Target, a carrier domain-containing protein from Pseudomonas: MVDVVVMKQMIKLEIETVIVAILADKLVVDVDAVTSSARLVEDLGADSLNFLDIALEINCVLGIELPPEGLASIRNVEDLYRVVHQAIAQASV

Starting nanobody, numbered sequentially along the chain: QLQLVESGGGLVQAGGSMRLSCAASRNIVSYGTGWHRQAPGKQRELVAKIGLLTTDYADSVKGRFTISRDNTKNTVYLQMNSLKVEDTAVYYCAAATLYSDELYWGQGTQVTVSS

Co-folded model of the target and the binder:
Amino acid sequence: MVDVVVMKQMIKLEIETVIVAILADKLVVDVDAVTSSARLVEDLGADSLNFLDIALEINCVLGIELPPEGLASIRNVEDLYRVVHQAIAQASV
Amino acid sequence: QLQLVESGGGLVQAGGSMRLSCAASRNIVSYGTGWHRQAPGKQRELVAKIGLLTTDYADSVKGRFTISRDNTKNTVYLQMNSLKVEDTAVYYCAAATLYSDELYWGQGTQVTVSS
Repeated sequence: MVDVVVMKQMIKLEIETVIVAILADKLVVDVDAVTSSARLVEDLGADSLNFLDIALEINCVLGIELPPEGLASIRNVEDLYRVVHQAIAQASV
Repeated sequence: QLQLVESGGGLVQAGGSMRLSCAASRNIVSYGTGWHRQAPGKQRELVAKIGLLTTDYADSVKGRFTISRDNTKNTVYLQMNSLKVEDTAVYYCAAATLYSDELYWGQGTQVTVSS
């Protein structure tokens, strides 16, 4: 019981940390700029090639496959977290 | 379903070394994984855990045990050095995701350290 909570807290923090690092690297921004409400295009300067690069890197690093239909709905960092979390949940079934 | 299979346990003299393996039925990169152990008459306890970025250990095994992961083989390892009689237990591999209500468990492998 306690061990499940500890493992889940570690996973959540590390997944989001990895996503922030990928965004900062691919979009050439400071990690501090990558807030959950930051809009990928308007605030962080992403274009369509950036979206592809980010998605491919997330798939590789996390061992998942982001669903194509979910990518179209991503406007801010929180949306990306949601799509990644959904992909992880799908993979664990 | 995730399946975990431990191997590598057995009998070893105190002061010796042993390496446990936990083979997963699928990619576990985004899982939190770890090793637990249960000595006779005791509750199961966490020994080591590994995530994407960090590892952590129970105080009783720090400096003696090392957890690692080979993502190409979907396998988590526990290297156990300087073994003590007190390390005698059934060792279990365990894993969780963000959405797990409970840990996925292997069947366990017996480690017996003789003096």

All structures and binding outcomes described here are computed predictions rather than measurements.

## Variant 1: S30V

Would S30V be a step backward for this binder?

Result: No, the prediction is more like standing still. Ser30, in the binder's CDR1 loop, rests against target Ile88. Valine keeps that contact and also reaches target Leu62, while binder Asp101 gains a salt bridge to target Lys8. A nonpolar side chain looks well suited to leucine and isoleucine, but it brings no clear benefit here. The starting design remains the template, meaning the best design so far, on which the next edit is made.

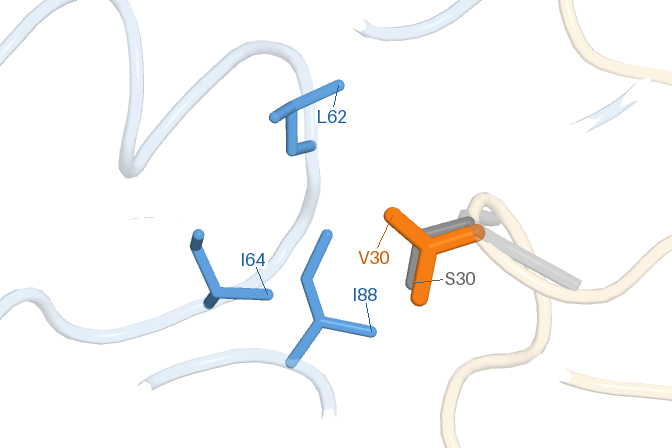
S30V beside target Leu62, Ile64 and Ile88, with the old side chain in gray, the new one in orange and target residues in blue. Each close-up shows one of several predicted models, with close polar atoms joined by dashes; the text counts only contacts that most of the models share.

## Variant 2: L53R

Does L53R impair binding to the target?

Result: Yes, predicted binding is impaired. Leu53 in CDR2 lies against target Glu14, Thr17 and Val18, and its backbone hydrogen-bonds to that glutamate. Arginine might seem a natural partner for an acidic residue, but it cannot be placed reliably, so its contacts are unknown. Losing leucine's nonpolar fit along the helix is a plausible cause. The template keeps Leu53.

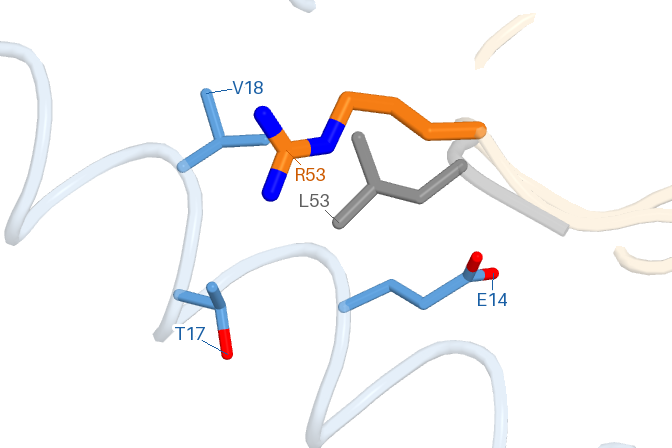
L53R with target Glu14, Thr17 and Val18.

## Variant 3: T33V

Where does the T33V variant stand relative to the template?

Result: Ahead of it in predicted binding. Threonine and valine at this CDR1 position both only graze target Met7. The new contacts appear elsewhere: binder Arg26 and Asn27 hydrogen-bond to the backbones of target Ser92 and Gly63, respectively, and binder Lys49 settles against target Met7. Replacing a hydroxyl with a methyl preserves the branched shape while removing polarity, which may help seat the loop. T33V is carried forward.

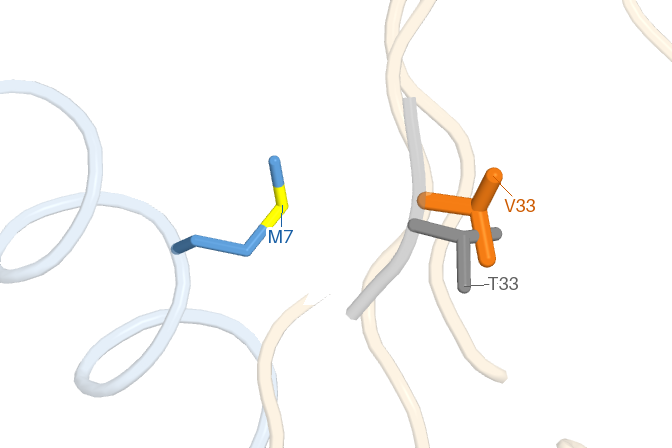
T33V near target Met7.

## Variant 4: G32Y

What is the expected binding outcome of G32Y?

Result: Likely impaired relative to the template. Gly32 in CDR1 lightly brushes target Met7, Met10 and Ile11. Tyrosine makes fuller contact with Met7 and Ile11, but hydrogen bonds disappear between binder Ser30 and the target Leu62 backbone, and between the binder Leu53 backbone and target Glu14. The ring suits the nonpolar surface, yet its bulk may push neighboring segments out of position. Glycine stays.

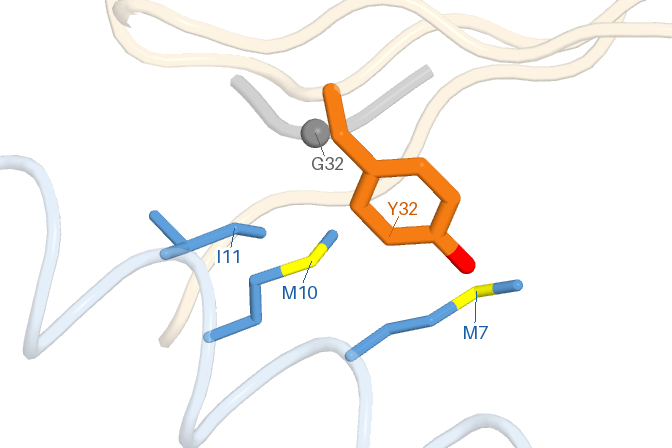
G32Y with target Met7, Met10 and Ile11.

## Variant 5: T97Y

Relative to the template, is the T97Y variant a tighter or a looser binder?

Result: Far looser, as modelled. Thr97 in CDR3 makes only glancing contact with target Lys8 and Ile88. Tyrosine leans on target Ser92, but binder Arg26 and Ser30 lose their hydrogen bonds to the backbones of target Ala91 and Leu62, and binder Lys49 leaves target Met10. Accommodating the large ring appears to disturb the interface well beyond CDR3. The edit is dropped.

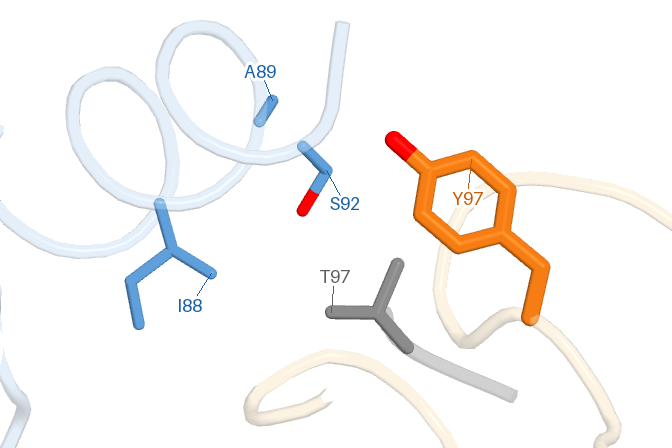
T97Y alongside target Ile88, Ala89 and Ser92.

## Variant 6: D101W

Would D101W be a step backward for this binder?

Result: Yes, predicted binding worsens sharply. In the template, Asp101 of CDR3 just skims target Val4. Tryptophan has no dependable modelled position, so new contacts cannot explain the loss. Exchanging a small charged group for a large aromatic one may upset the loop's shape or its attraction to nearby target Lys8. Asp101 is retained.

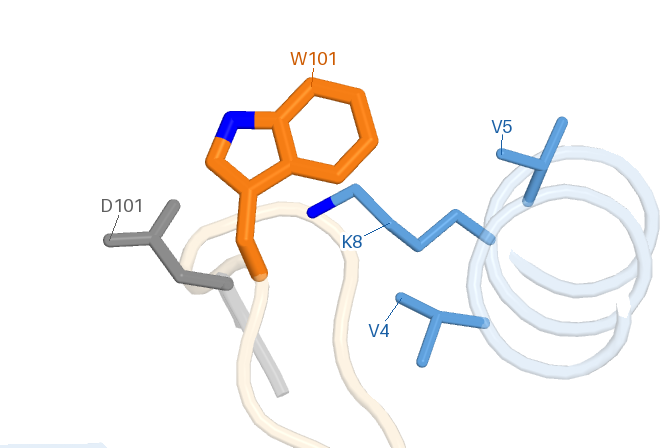
D101W with target Val4, Val5 and Lys8.

## Variant 7: G34R

Does G34R impair binding to the target?

Result: Yes, computed binding is weaker. Gly34 in CDR1 scarcely reaches target Met7. Arginine presses against that methionine and forms a salt bridge with target Asp3, but binder Lys49 loses its contacts with target Met7 and Met10. The long side chain may crowd its neighbor, costing more than the charge pair returns. The template is unchanged.

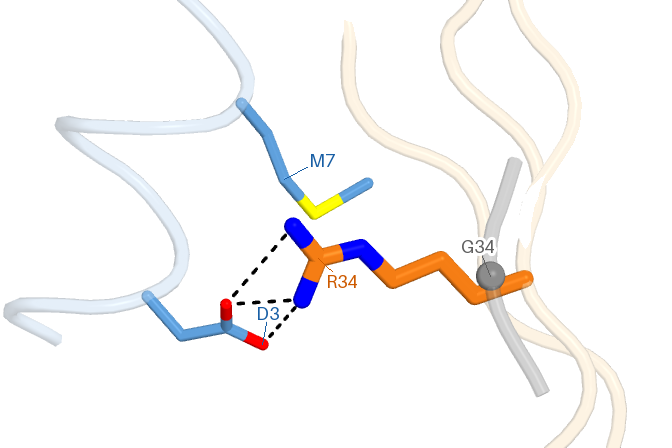
G34R beside target Asp3 and Met7.

## Variant 8: I50M

Where does the I50M variant stand against the template?

Result: Level with it in predicted binding. Isoleucine and methionine at this CDR2 position each have only marginal contact with target Met10. Binder Leu103 gains contact with target Met7 as binder Lys49 loses it, and binder Leu52 stops packing against target Glu14 and Ile15. These shifts have no clear net effect, and the template keeps Ile50.

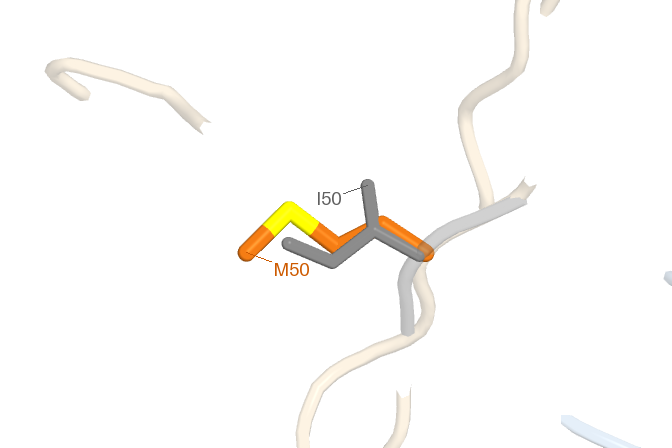
I50M, with no target residue close enough to be drawn.

## Variant 9: I50L

What binding outcome is expected from I50L?

Result: Likely weaker than the template. Leucine, like isoleucine, hardly meets target Met10. Target Met7 again trades binder Lys49 for Leu103, and this time binder Leu52 loses contact with target Leu62. The effect seems indirect, and the contacts do not clearly explain why leucine fares worse than methionine. Ile50 stays.

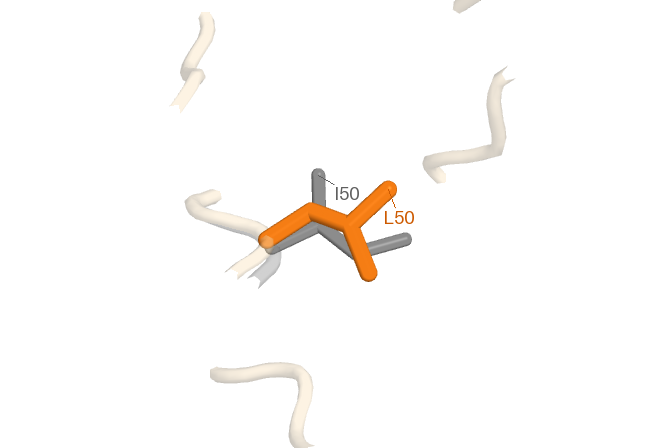
I50L, with no target residue near enough to appear.

## Variant 10: G32D

Is the G32D variant a tighter or a looser binder than the template?

Result: Much looser, by prediction. Binder Gly32 sits at the edge of contact with target Met7, Met10 and Ile11, and aspartate cannot be positioned with confidence. A charge would be costly to bury against these nonpolar residues, especially near target Glu14. Together with G32Y, this suggests a tight space best left to glycine, which the template keeps.

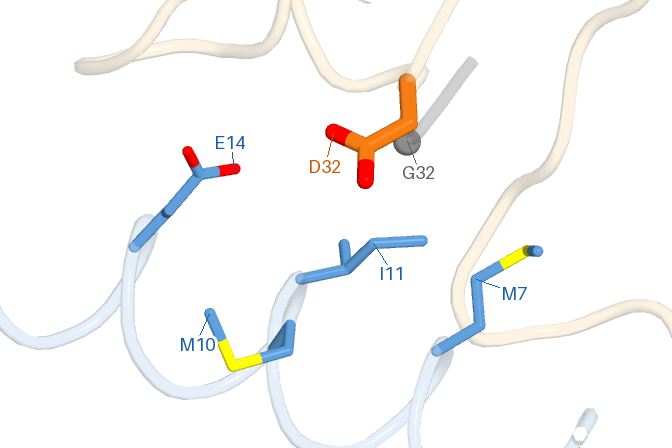
G32D with target Met7, Met10, Ile11 and Glu14.

## Variant 11: T97E

Would T97E be a step backward?

Result: Yes, modelled binding worsens. Where binder Thr97 only brushes target Lys8 and Ile88, glutamate makes a hydrogen bond to target Ser92. Meanwhile, binder Asn27 and Ser30 lose their bonds to the backbones of target Gly63 and Leu62. As with tyrosine, a longer side chain here seems to gain a local contact at the expense of CDR1. The edit is set aside.

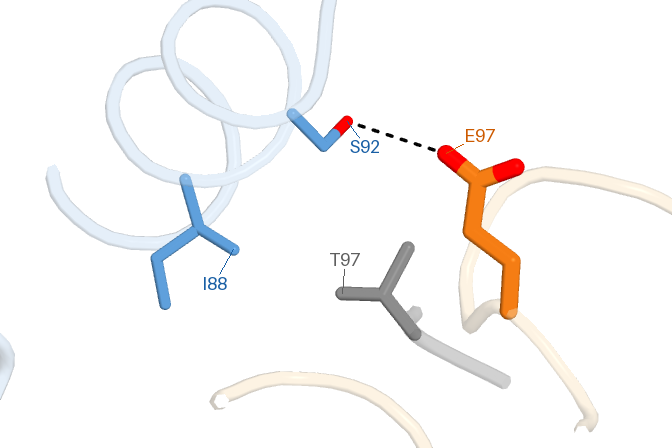
T97E near target Ile88 and Ser92.

## Variant 12: K49R

Does K49R impair binding to the target?

Result: No, predicted binding is left intact. Lys49 in CDR2 lies against target Met7 and Met10. Arginine keeps only the Met7 contact, and binder Leu103 joins it there. Both side chains carry a positive charge on a long hydrocarbon stem, which probably explains why either serves. With no clear gain, the template retains lysine.

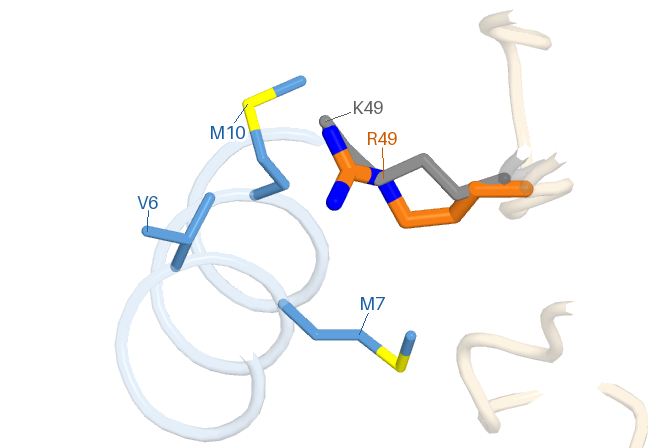
K49R with target Val6, Met7 and Met10.

## Variant 13: S30V

Where does S30V stand against the template now that it carries T33V?

Result: Ahead in predicted binding. In this template, binder Ser30 touches target Ile88 and hydrogen-bonds to the backbone of target Leu62. Valine gives up that bond and nestles among target Ile15, Leu62 and Ile88. The fuller nonpolar contact apparently also outweighs the loss of binder Asn27's bond to target Gly63 and binder Leu52's contact with target Leu62.

In the starting design, the same edit is neutral and does not reach target Ile15. The two backgrounds differ only by T33V, so Val33 may position the loop to make use of Val30. S30V is carried forward.

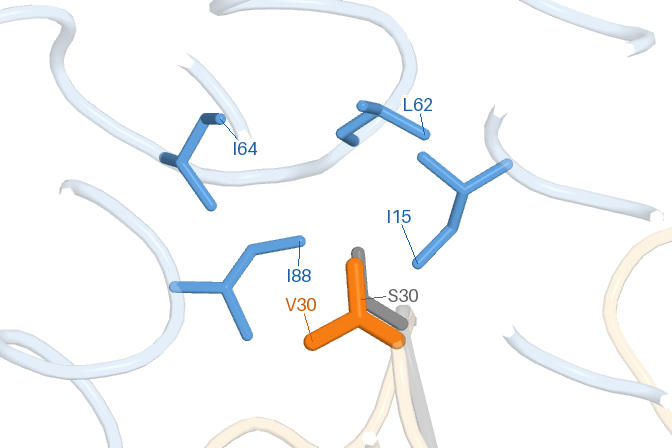
S30V among target Ile15, Leu62, Ile64 and Ile88.

## Variant 14: T97Y

What is the expected outcome of T97Y on the S30V+T33V template?

Result: Binding is likely to be severely impaired. Binder Thr97 makes faint contact with target Lys8, Ile11, Ile88 and Ser92. Tyrosine rests on the last two and hydrogen-bonds to the Ile88 backbone. However, binder Val30 loses target Ile15, and binder Leu98 loses target Ile11 and Ile15. The ring may pry these nonpolar contacts apart, and it is costly in both backgrounds. Threonine stays.

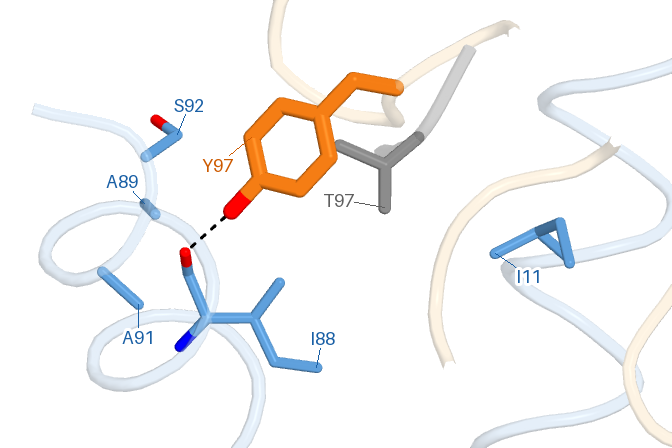
T97Y with target Ile11, Ile88, Ala89, Ala91 and Ser92.

## Variant 15: G51S

Compared with the template, does the G51S variant bind more tightly or more loosely?

Result: More loosely, as computed. Gly51 in CDR2 grazes target Met10, Ile11 and Glu14. Serine adds a hydrogen bond to Glu14, but the backbone of binder Thr54 loses its own bond to that residue. Binder Lys49 and Leu98 also lose contact with target Met10 and Ile15, respectively. The hydroxyl may be competing for a glutamate that the loop's backbone already holds well. Gly51 is kept.

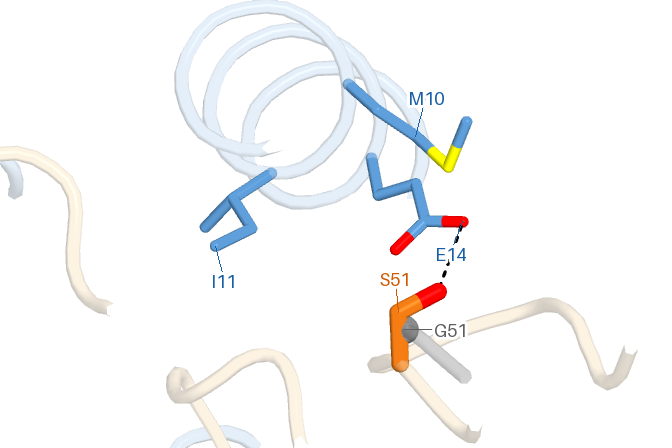
G51S beside target Met10, Ile11 and Glu14.

## Variant 16: V30R

Would V30R be a step backward for this binder?

Result: Yes, a large one in predicted binding. Binder Val30 fits against target Ile15, Leu62 and Ile88. Arginine exchanges that packing for a hydrogen bond to the backbone of target Gly63, and binder Leu98 loses its contacts with target Ile11 and Ile15. A long, charged side chain seems poorly matched to this hydrophobic patch. The template keeps valine.

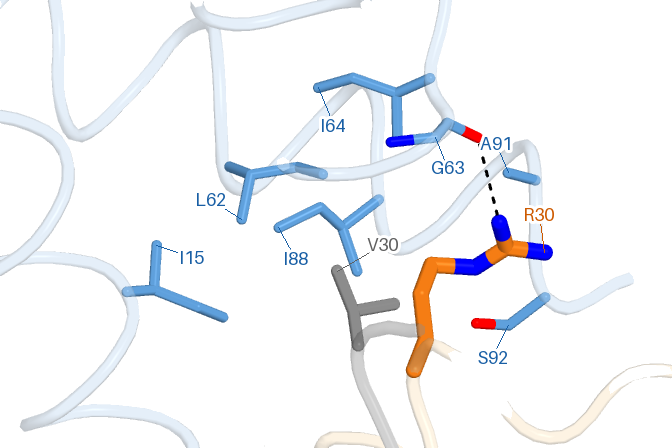
V30R with target Ile15, Leu62, Gly63, Ile64, Ile88, Ala91 and Ser92.

## Variant 17: Y99N

Does Y99N impair binding to the target?

Result: No, it improves predicted binding. Tyr99 in CDR3 lies against target His85 and Ala89 and hydrogen-bonds to the His85 backbone. Asparagine lets go of His85, stays against Ala89, and hydrogen-bonds to both the Ala89 backbone and target Ser92. Its compact amide can donate and accept hydrogen bonds, which may suit the end of this helix better than an aromatic ring does. Y99N is carried forward.

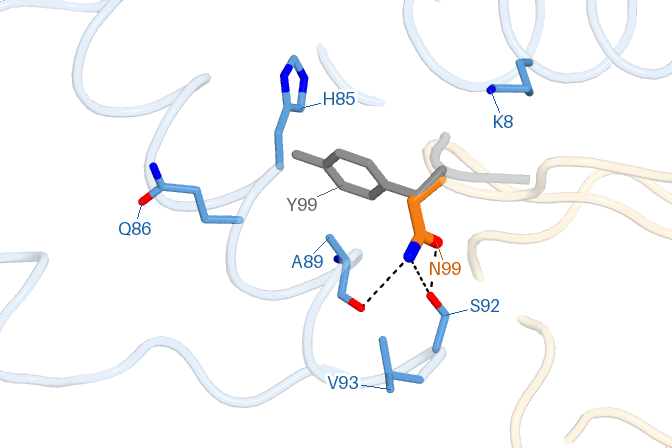
Y99N with target Lys8, His85, Gln86, Ala89, Ser92 and Val93.

## What the predictions favor

The best design overall is S30V+T33V+Y99N. It is predicted to bind far better than the starting nanobody, and its interface is modelled with confidence.

Final sequence: QLQLVESGGGLVQAGGSMRLSCAASRNIVVYGVGWHRQAPGKQRELVAKIGLLTTDYADSVKGRFTISRDNTKNTVYLQMNSLKVEDTAVYYCAAATLNSDELYWGQGTQVTVSS

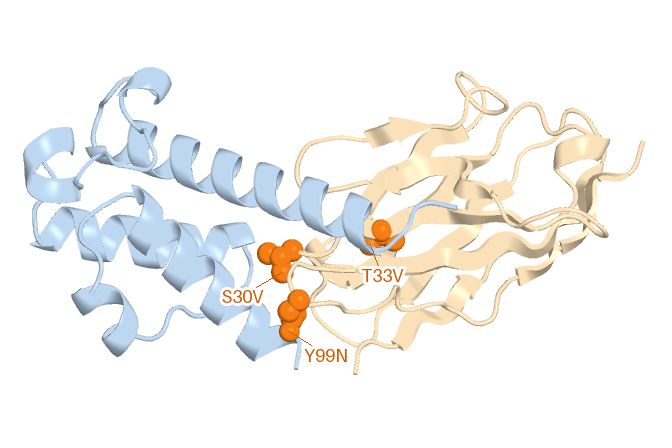
The whole final complex, with the target in pale blue, the binder in pale orange and the side chains that differ from the start as orange spheres.

The predictions favor aliphatic side chains against the target's nonpolar helical surface. Binder Val29, Val30, Leu52 and Leu98 together cover target Ile11, Ile15, Leu62 and Ile88. Binder Leu53 extends the contact to target Thr17 and Val18, while binder Ala96 and Leu103 meet target Met7 and Val4. Valine is preferred at binder position 33 despite little direct contact, and either lysine or arginine serves at 49.

Much of the favored polar contact involves backbone atoms. The backbone of binder residues 52 to 54 holds target Glu14, and that of binder Leu98 and Ser100 holds target Lys8. Near the end of the target chain, hydrogen-bonding side chains fit well: binder Arg26 reaches target Ala91, and binder Asn99 reaches target Ala89 and Ser92.

On the binder, the predictions favor keeping glycine at 32, 34 and 51 and a compact threonine at 97. They disfavor arginine at 30 or 53, leucine at 50 and tryptophan at 101. A new salt bridge or hydrogen bond is not enough to improve predicted binding, so each should be weighed against the packing and backbone bonds it displaces.